A glutamate stands at the edge of a patch of leucine, valine, isoleucine and alanine side chains on ribonuclease VapC from Actinomycetota. This largely helical surface is the site considered here for an 81-residue minibinder. Nothing has been measured at the bench: every structure and outcome below is a computed prediction.

The target sequence is: MRSVIVLDAAALVDAVLDQPTAAWVLDEIAEQEVCAPAHQPAEVLSALARLVRAAQIDLESARDALDEAVALPQRFVTPTTGHLRLAFTLRERMRVVDGLYVALAGELHCALVTTDRRLAIADAPCEIRIPPAQPGHPTGVPVPVPRPADS

The starting binder, which is the current lead until a mutant outranks it, is: ESREEWLLRNRLRAILRQNGAPVSERAFRRAAAALWRRVQAEGLEVPEVTRADVRAEFRRLAERAGGSGLYEEYARAARAL

The two are predicted to dock like this:
Amino acid sequence: MRSVIVLDAAALVDAVLDQPTAAWVLDEIAEQEVCAPAHQPAEVLSALARLVRAAQIDLESARDALDEAVALPQRFVTPTTGHLRLAFTLRERMRVVDGLYVALAGELHCALVTTDRRLAIADAPCEIRIPPAQPGHPTGVPVPVPRPADS
Amino acid sequence: ESREEWLLRNRLRAILRQNGAPVSERAFRRAAAALWRRVQAEGLEVPEVTRADVRAEFRRLAERAGGSGLYEEYARAARAL
């Protein structure tokens, strides 16, 4: 039986755009059932569109990344009333859409896999897994990938 | 498509990018399929696939491509890996 993780959009986008963190993301999900809140694909769309608008990737690369993201077998979970209420209580520590990932991971008693280091320091009520710092000790921050909730 | 095949394809993409060995989409898809068949035949787990495994597969693909345009792509990528 495969154990479960919750995968956020930032990590998925990093994997399909082959960012420096991609290998870590692929290793983290290799033997795991991947779950996500049902809004995750919309966040992937928003991140890719934003990168195109900022000229950080071209349209063909964005289309290829989207195709790869939707090809990943995942179990999508519609947010419950409980998920929404928990996410709202976390609103001062993280973006509310990130709180939905945390709520799902808490319900499933599993880790949330993310490349967003801000979430790792938000004192979330679930296990957060983030990539380790890069060898050679750059800051360890992945190349930024805009998300819908970055404001 | 299975999750393991998806993982292998994206691992291949990461290895190629990290080592400066880009190939065309056509060459990439053929290499991903060939590597997947090799992984299944040898009973490897996807995380066990290394840069050296990819290099070896690209050398085999170049040999099969002969004098076609794919030969040059695979041979160049193998040298970069």

The first mutant changes Arg13 to Asn and Arg17 to Asp in the binder's first helix, and its affinity is estimated to be lower than that of the current lead. Neither design can be placed reliably on the target, so no contact explains the difference. Together the substitutions remove two positive charges and add a negative one, which may suit this acidic target poorly.

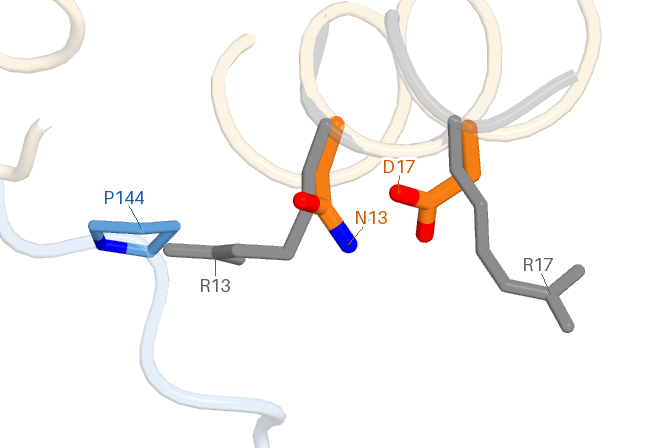
Arg13 to Asn and Arg17 to Asp are shown with target Pro144, the old binder laid onto the new pose, with old side chains gray, new ones orange and target residues blue. Only one of the repeated predictions is pictured each time, with dashes for its possible hydrogen bonds; the discussion ignores those that don't recur across predictions.

With Arg9 to Met, also in the first helix, the binder's predicted hold on the target loosens. Methionine keeps a long, flexible side chain but gives up the charge. Lost electrostatic attraction is a plausible cause, though the binding mode is still too uncertain to confirm it.

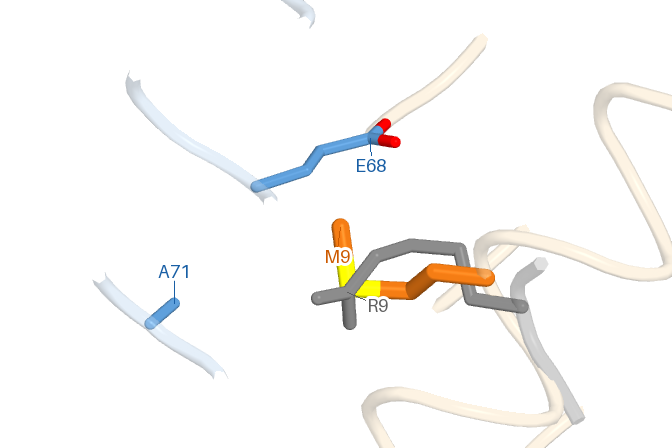
Binder Arg9 to Met is shown with target Glu68 and Ala71.

Relative to the current lead, Arg3 to Asp with Gln18 to Trp makes the modelled interaction weaker. One substitution reverses a charge near the beginning of the first helix, and the other puts a bulky ring near its end. There is no dependable pose before or after, and their effects cannot be separated.

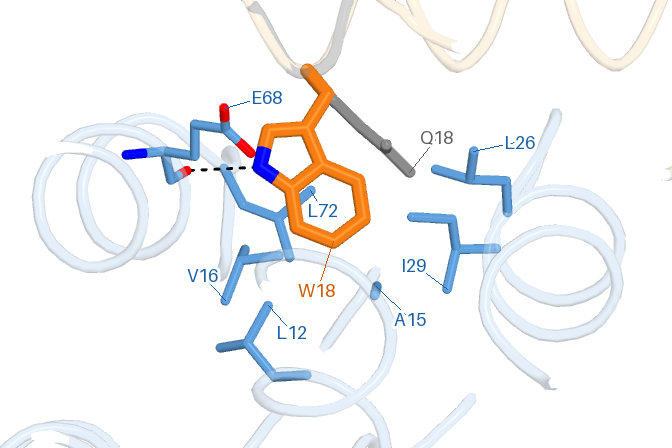
Gln18 to Trp is shown with target Leu12, Val16, Leu26 and Ile29, the old binder laid onto the new pose.

The mutant pairing Trp6 to Tyr with Leu7 to Phe is predicted to be destabilizing for binding. These neighbours in the first helix remain largely hydrophobic, but one shrinks and the other grows. The binder's placement is again unresolved, so contacts offer no explanation, and the starting design remains the current lead.

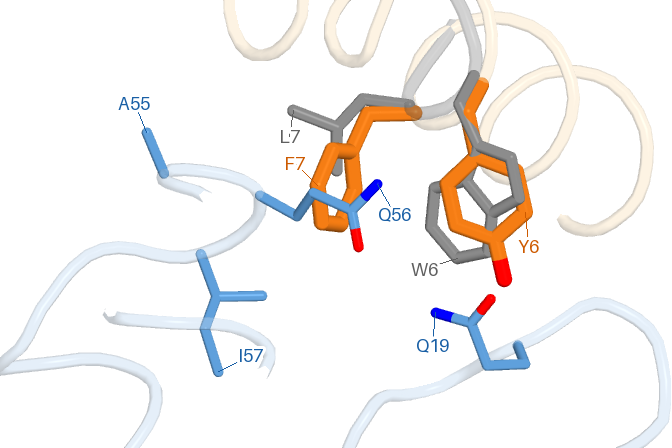
Trp6 to Tyr and Leu7 to Phe are shown with target Gln19, Ala55, Gln56 and Ile57, the old binder laid onto the new pose.

As a result of Ala14 to Arg and Glu25 to Ser, predicted affinity increases. The binder now takes a defined position on the target. Its Arg14, in the first helix, brushes target Asp18, Ala23 and Leu26, while Ser25, in the second helix, forms a hydrogen bond with target Asp64.

Both substitutions make chemical sense: one brings a positive charge toward an aspartate, and the other replaces a potentially repulsive carboxylate with a small hydroxyl. Either could account for the gain, and both are carried forward in the new lead.

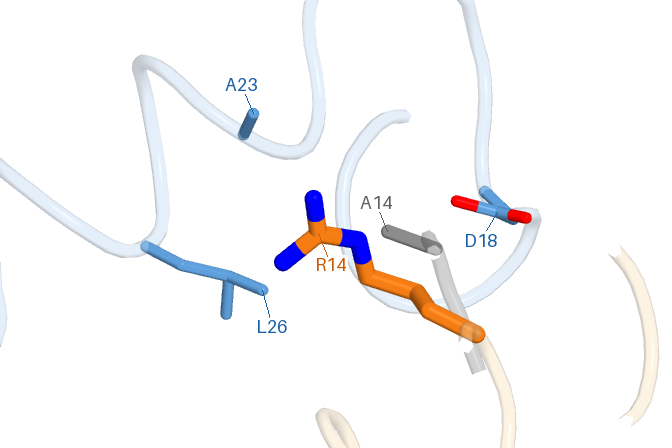
Binder Ala14 to Arg is shown with target Asp18, Ala23 and Leu26.

The mutant carrying Glu1 to Met and Arg29 to Ile has an estimated affinity higher than that of the current lead. Binder residue 1, in the terminal loop, only grazes target Ala71 and Pro73 before and after. Residue 29, in the second helix, has no persistent contact in either form.

The visible changes lie elsewhere. Binder Trp6 gains packing against target Glu68, and binder Asn10 gains a hydrogen bond to the backbone of target Ala15, while binder Arg9 loses its packing and salt bridge with Glu68. The benefit may therefore be indirect, through a small adjustment in how the helix sits. This mutant becomes the current lead.

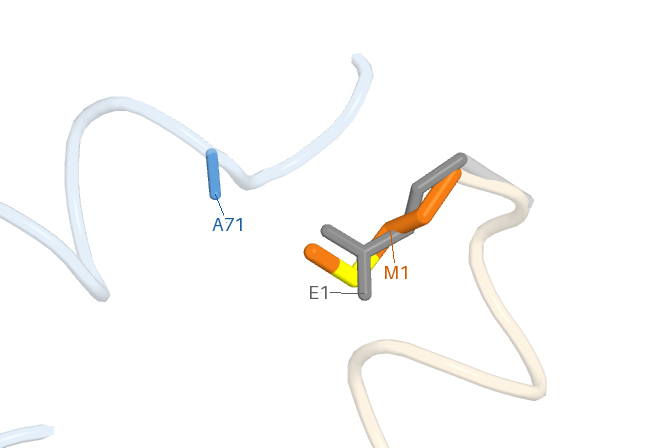
Binder Glu1 to Met is shown with target Ala71.

With Arg17 to Asn, the binder's computed hold loosens sharply. In the current lead, this arginine lies against target Asp18 and forms a salt bridge with it, whereas the mutant has no reliable pose. Asparagine is neutral and much shorter, which suggests that the position needs reach, positive charge or both.

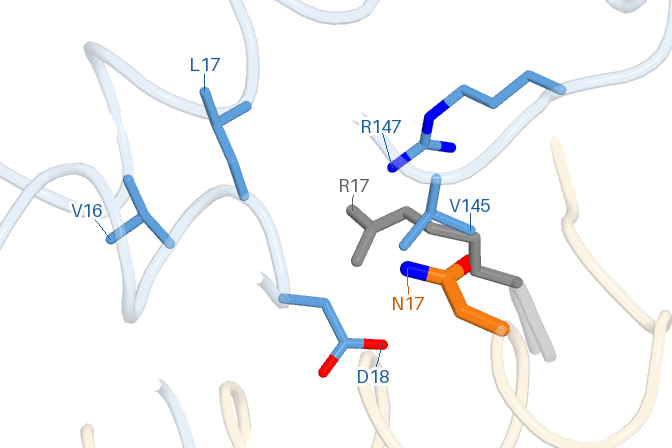
Binder Arg17 to Asn is shown with target Val16, Leu17, Asp18, Val145 and Arg147.

Compared with the current lead, Arg14 to Ala makes the predicted interaction far weaker. In that lead, binder Arg14 rests against target Asp18 and Leu26 and forms its own salt bridge with the aspartate. Returning to alanine leaves the binder without a defined placement, even though Ser25 is still present. This single substitution shows that Arg14 matters in its own right, and Arg17 apparently cannot cover for it.

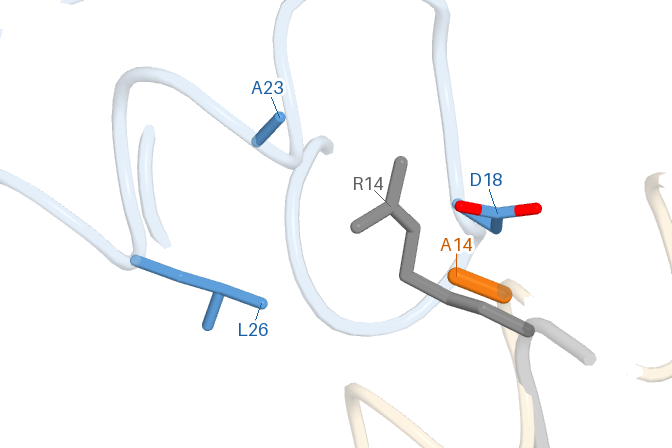
Binder Arg14 to Ala is shown with target Asp18, Ala23 and Leu26.

For Trp6 to Phe with Asn10 to Trp, the computed verdict is strongly destabilizing for binding. In the current lead, binder Trp6 nestles among target Leu12, Val16, Leu26, Ile29, Glu68, Ala71, Leu72 and Pro73, with a hydrogen bond to the Glu68 backbone. One helical turn along, binder Asn10 touches target Leu26 and hydrogen bonds to Glu68 and the Ala15 backbone.

The mutant cannot be positioned with confidence. Phenylalanine is smaller than tryptophan and lacks its ring NH, while a tryptophan at position 10 may be too large for the space. Either could be responsible.

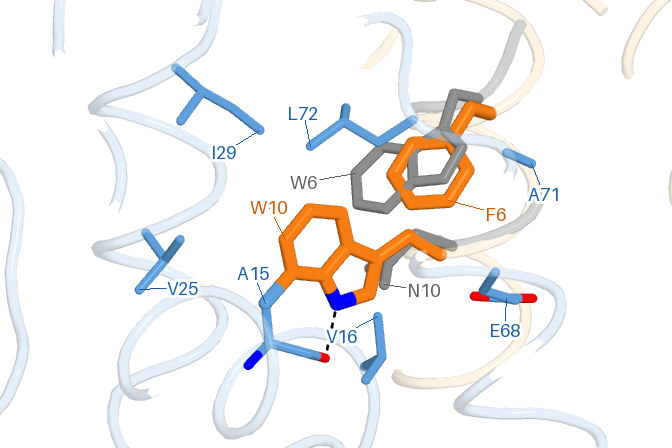
Trp6 to Phe and Asn10 to Trp are shown with target Ala15, Val16, Ile29, Glu68 and Leu72.

Following Arg3 to Leu and Arg13 to Glu, expected affinity decreases. Binder Arg3 contacts target Ile29 and hydrogen bonds to the backbones of Ile29 and Gln32, despite the nearby positive charge of target Arg2. Leucine touches Ile29 and Ala30 but cannot supply those bonds.

At binder position 13, a salt bridge with target Glu68 gives way to two negative charges close together. Binder Trp6 also loses contact with target Ile29. The pose remains defined, but both substitutions seem to sacrifice useful polar interactions, and neither is kept.

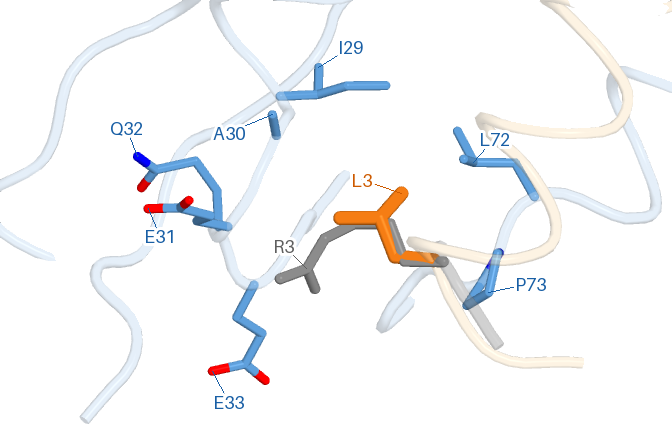
Binder Arg3 to Leu is shown with target Ile29 through Glu33, Leu72 and Pro73.

The affinity of the Arg3 to Pro mutant is estimated to be far below that of the current lead. Proline cannot reproduce the arginine's hydrogen bonds to the target backbone, and no trustworthy pose emerges. Its rigid ring might also alter the start of the helix, although proline is often tolerated in a first turn, so the missing arginine may be explanation enough.

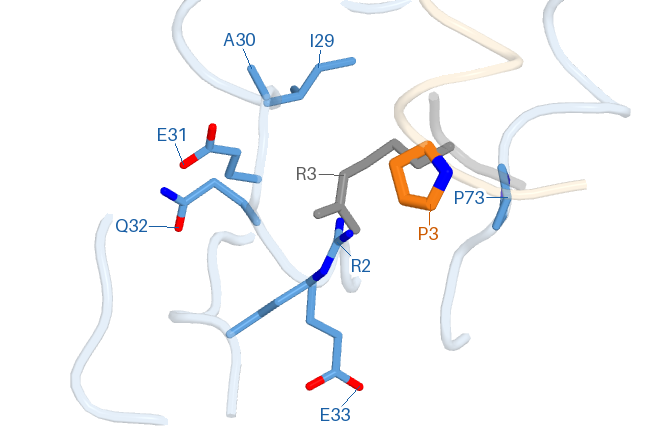
Binder Arg3 to Pro is shown with target Arg2, Ile29 through Glu33 and Pro73.

With Arg3 to Glu, the modelled grip on the target becomes much looser. A glutamate might look attractive beside target Arg2, since it removes a like-charge pairing, yet the binder's placement becomes uncertain. The likely reason is that glutamate cannot donate hydrogen bonds to the backbone carbonyls of target Ile29 and Gln32. Nearby target Glu33 may also repel it.

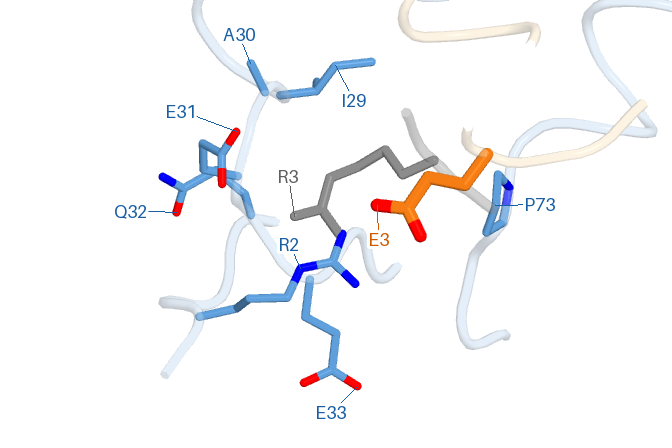
Binder Arg3 to Glu is shown with target Arg2, Ile29 through Glu33 and Pro73.

Relative to the current lead, Trp6 to Phe with Arg14 to Ser makes the predicted interaction much weaker. The mutant shrinks the ring that occupies the hydrophobic patch and removes a salt bridge to target Asp18, and it has no settled binding mode. Losing Arg14 is already very costly alone, so this result cannot show whether phenylalanine would be tolerated at position 6.

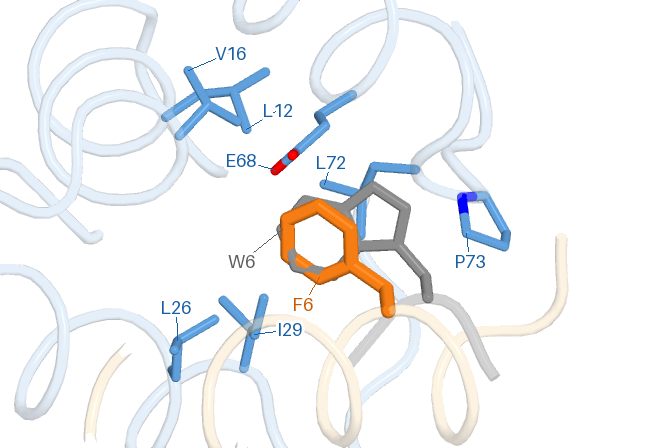
Binder Trp6 to Phe is shown with target Leu12, Val16, Leu26, Ile29, Glu68, Leu72 and Pro73.

Combining Arg3 to Glu with Leu7 to Phe is computed to be severely destabilizing for binding. Binder Leu7 sits against target Leu26 and Ala30 in the current lead, extending the hydrophobic contact beside Trp6, while the mutant's pose is unresolved. A rigid phenyl ring could crowd that spot, but the glutamate at position 3 is sufficient to explain a large loss.

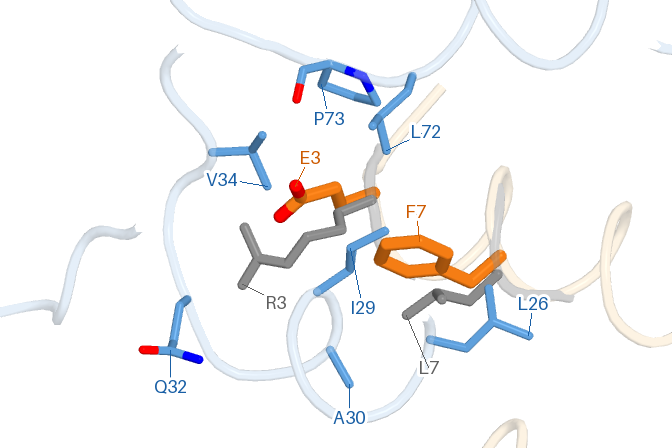
Arg3 to Glu and Leu7 to Phe are shown with target Leu26, Ile29, Ala30 and Gln32, the mutant laid onto the earlier design's pose.

As a result of Met1 to Phe, predicted affinity falls steeply. The binder's methionine makes only glancing contact with target Ala71 and Pro73, yet replacing it leaves no dependable pose. An aromatic ring may be harder to accommodate than a flexible chain, but such light contacts do not explain the size of the effect.

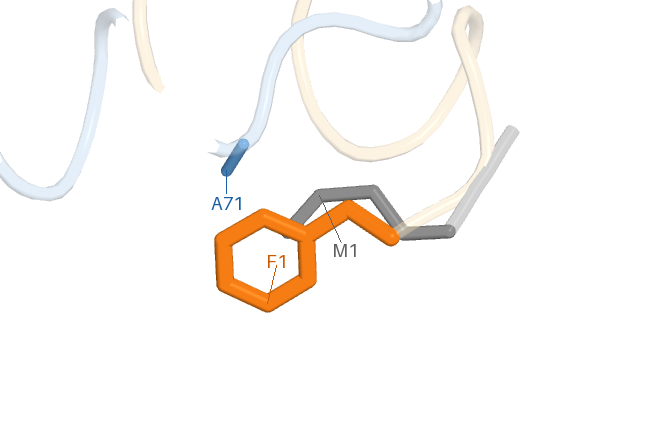
Binder Met1 to Phe is shown with target Ala71.

The Asn10 to Met mutant's affinity is estimated to be far higher than that of the current lead. The asparagine's hydrogen bonds to target Ala15 and Glu68 disappear, and methionine keeps the contact with Leu26 while also lying against Val16 and Glu68. Binder Arg9 regains its salt bridge with Glu68, as binder Trp6 stops packing against that residue.

A flexible, nonpolar side chain seems to suit this edge of the hydrophobic patch better than a short amide, which must shed water to make its hydrogen bonds. It may also free Glu68 to pair with Arg9. The substitution is kept.

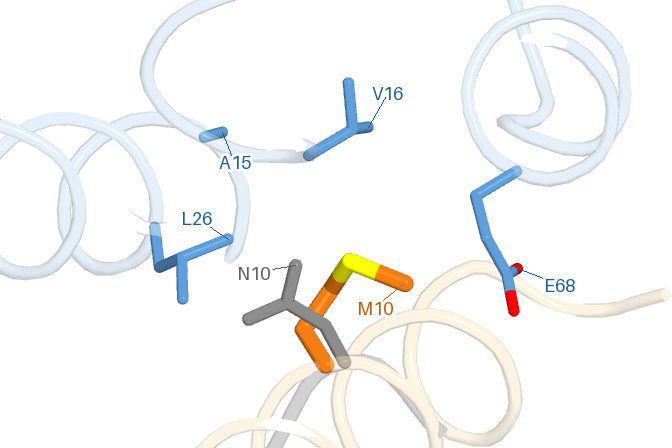
Binder Asn10 to Met is shown with target Ala15, Val16, Leu26 and Glu68.

This mutant is the best design overall, with a confidently modelled interface and a predicted ranking far above the start. It carries Glu1 to Met, Asn10 to Met, Ala14 to Arg, Glu25 to Ser and Arg29 to Ile.

Its sequence is: MSREEWLLRMRLRRILRQNGAPVSSRAFIRAAAALWRRVQAEGLEVPEVTRADVRAEFRRLAERAGGSGLYEEYARAARAL

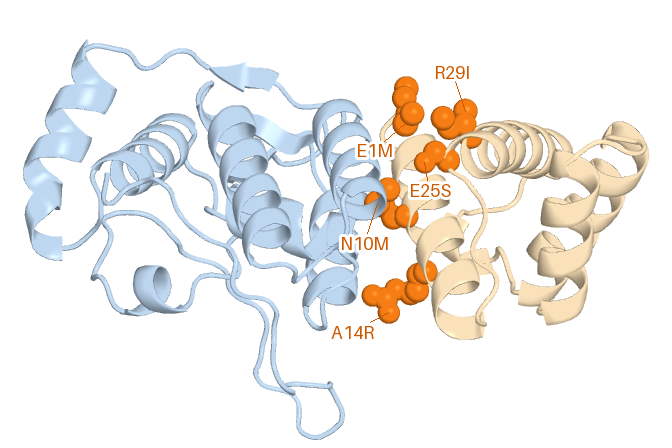
The whole final complex is shown with the target pale blue, the binder pale orange and the side chains that differ from the start as orange spheres.

The predictions favor a binder that presents one helix with a hydrophobic centre and arginines around it. At the centre, Trp6 contacts target Leu12, Val16, Leu26, Ile29, Ala71 and Leu72 and hydrogen bonds to the Glu68 backbone, with binder Leu7 and Met10 extending the nonpolar surface. The preference for methionine over asparagine at position 10 rests on a single substitution. The case for Trp6 and Leu7 rests on their contacts and on double mutants only.

Around that centre, the models favor long, positive side chains. Binder Arg14 and Arg17 pair with target Asp18, Arg9 and Arg13 pair with target Glu68, and Arg13 also reaches target Asp64. Binder Arg3 hydrogen bonds to the backbone of target Ile29 and appears worth keeping despite the neighbouring positive charge. At the margins, the best design has a small hydroxyl at position 25, bonded to target Glu60 and Asp64, and a methionine at position 1 against target Ala71.

The predictions argue against short, neutral residues at binder positions 14 and 17, glutamate or proline at position 3, and phenylalanine at position 1. Less directly, they also discourage acidic residues facing the target's carboxylates and extra aromatic bulk at positions 7 and 10.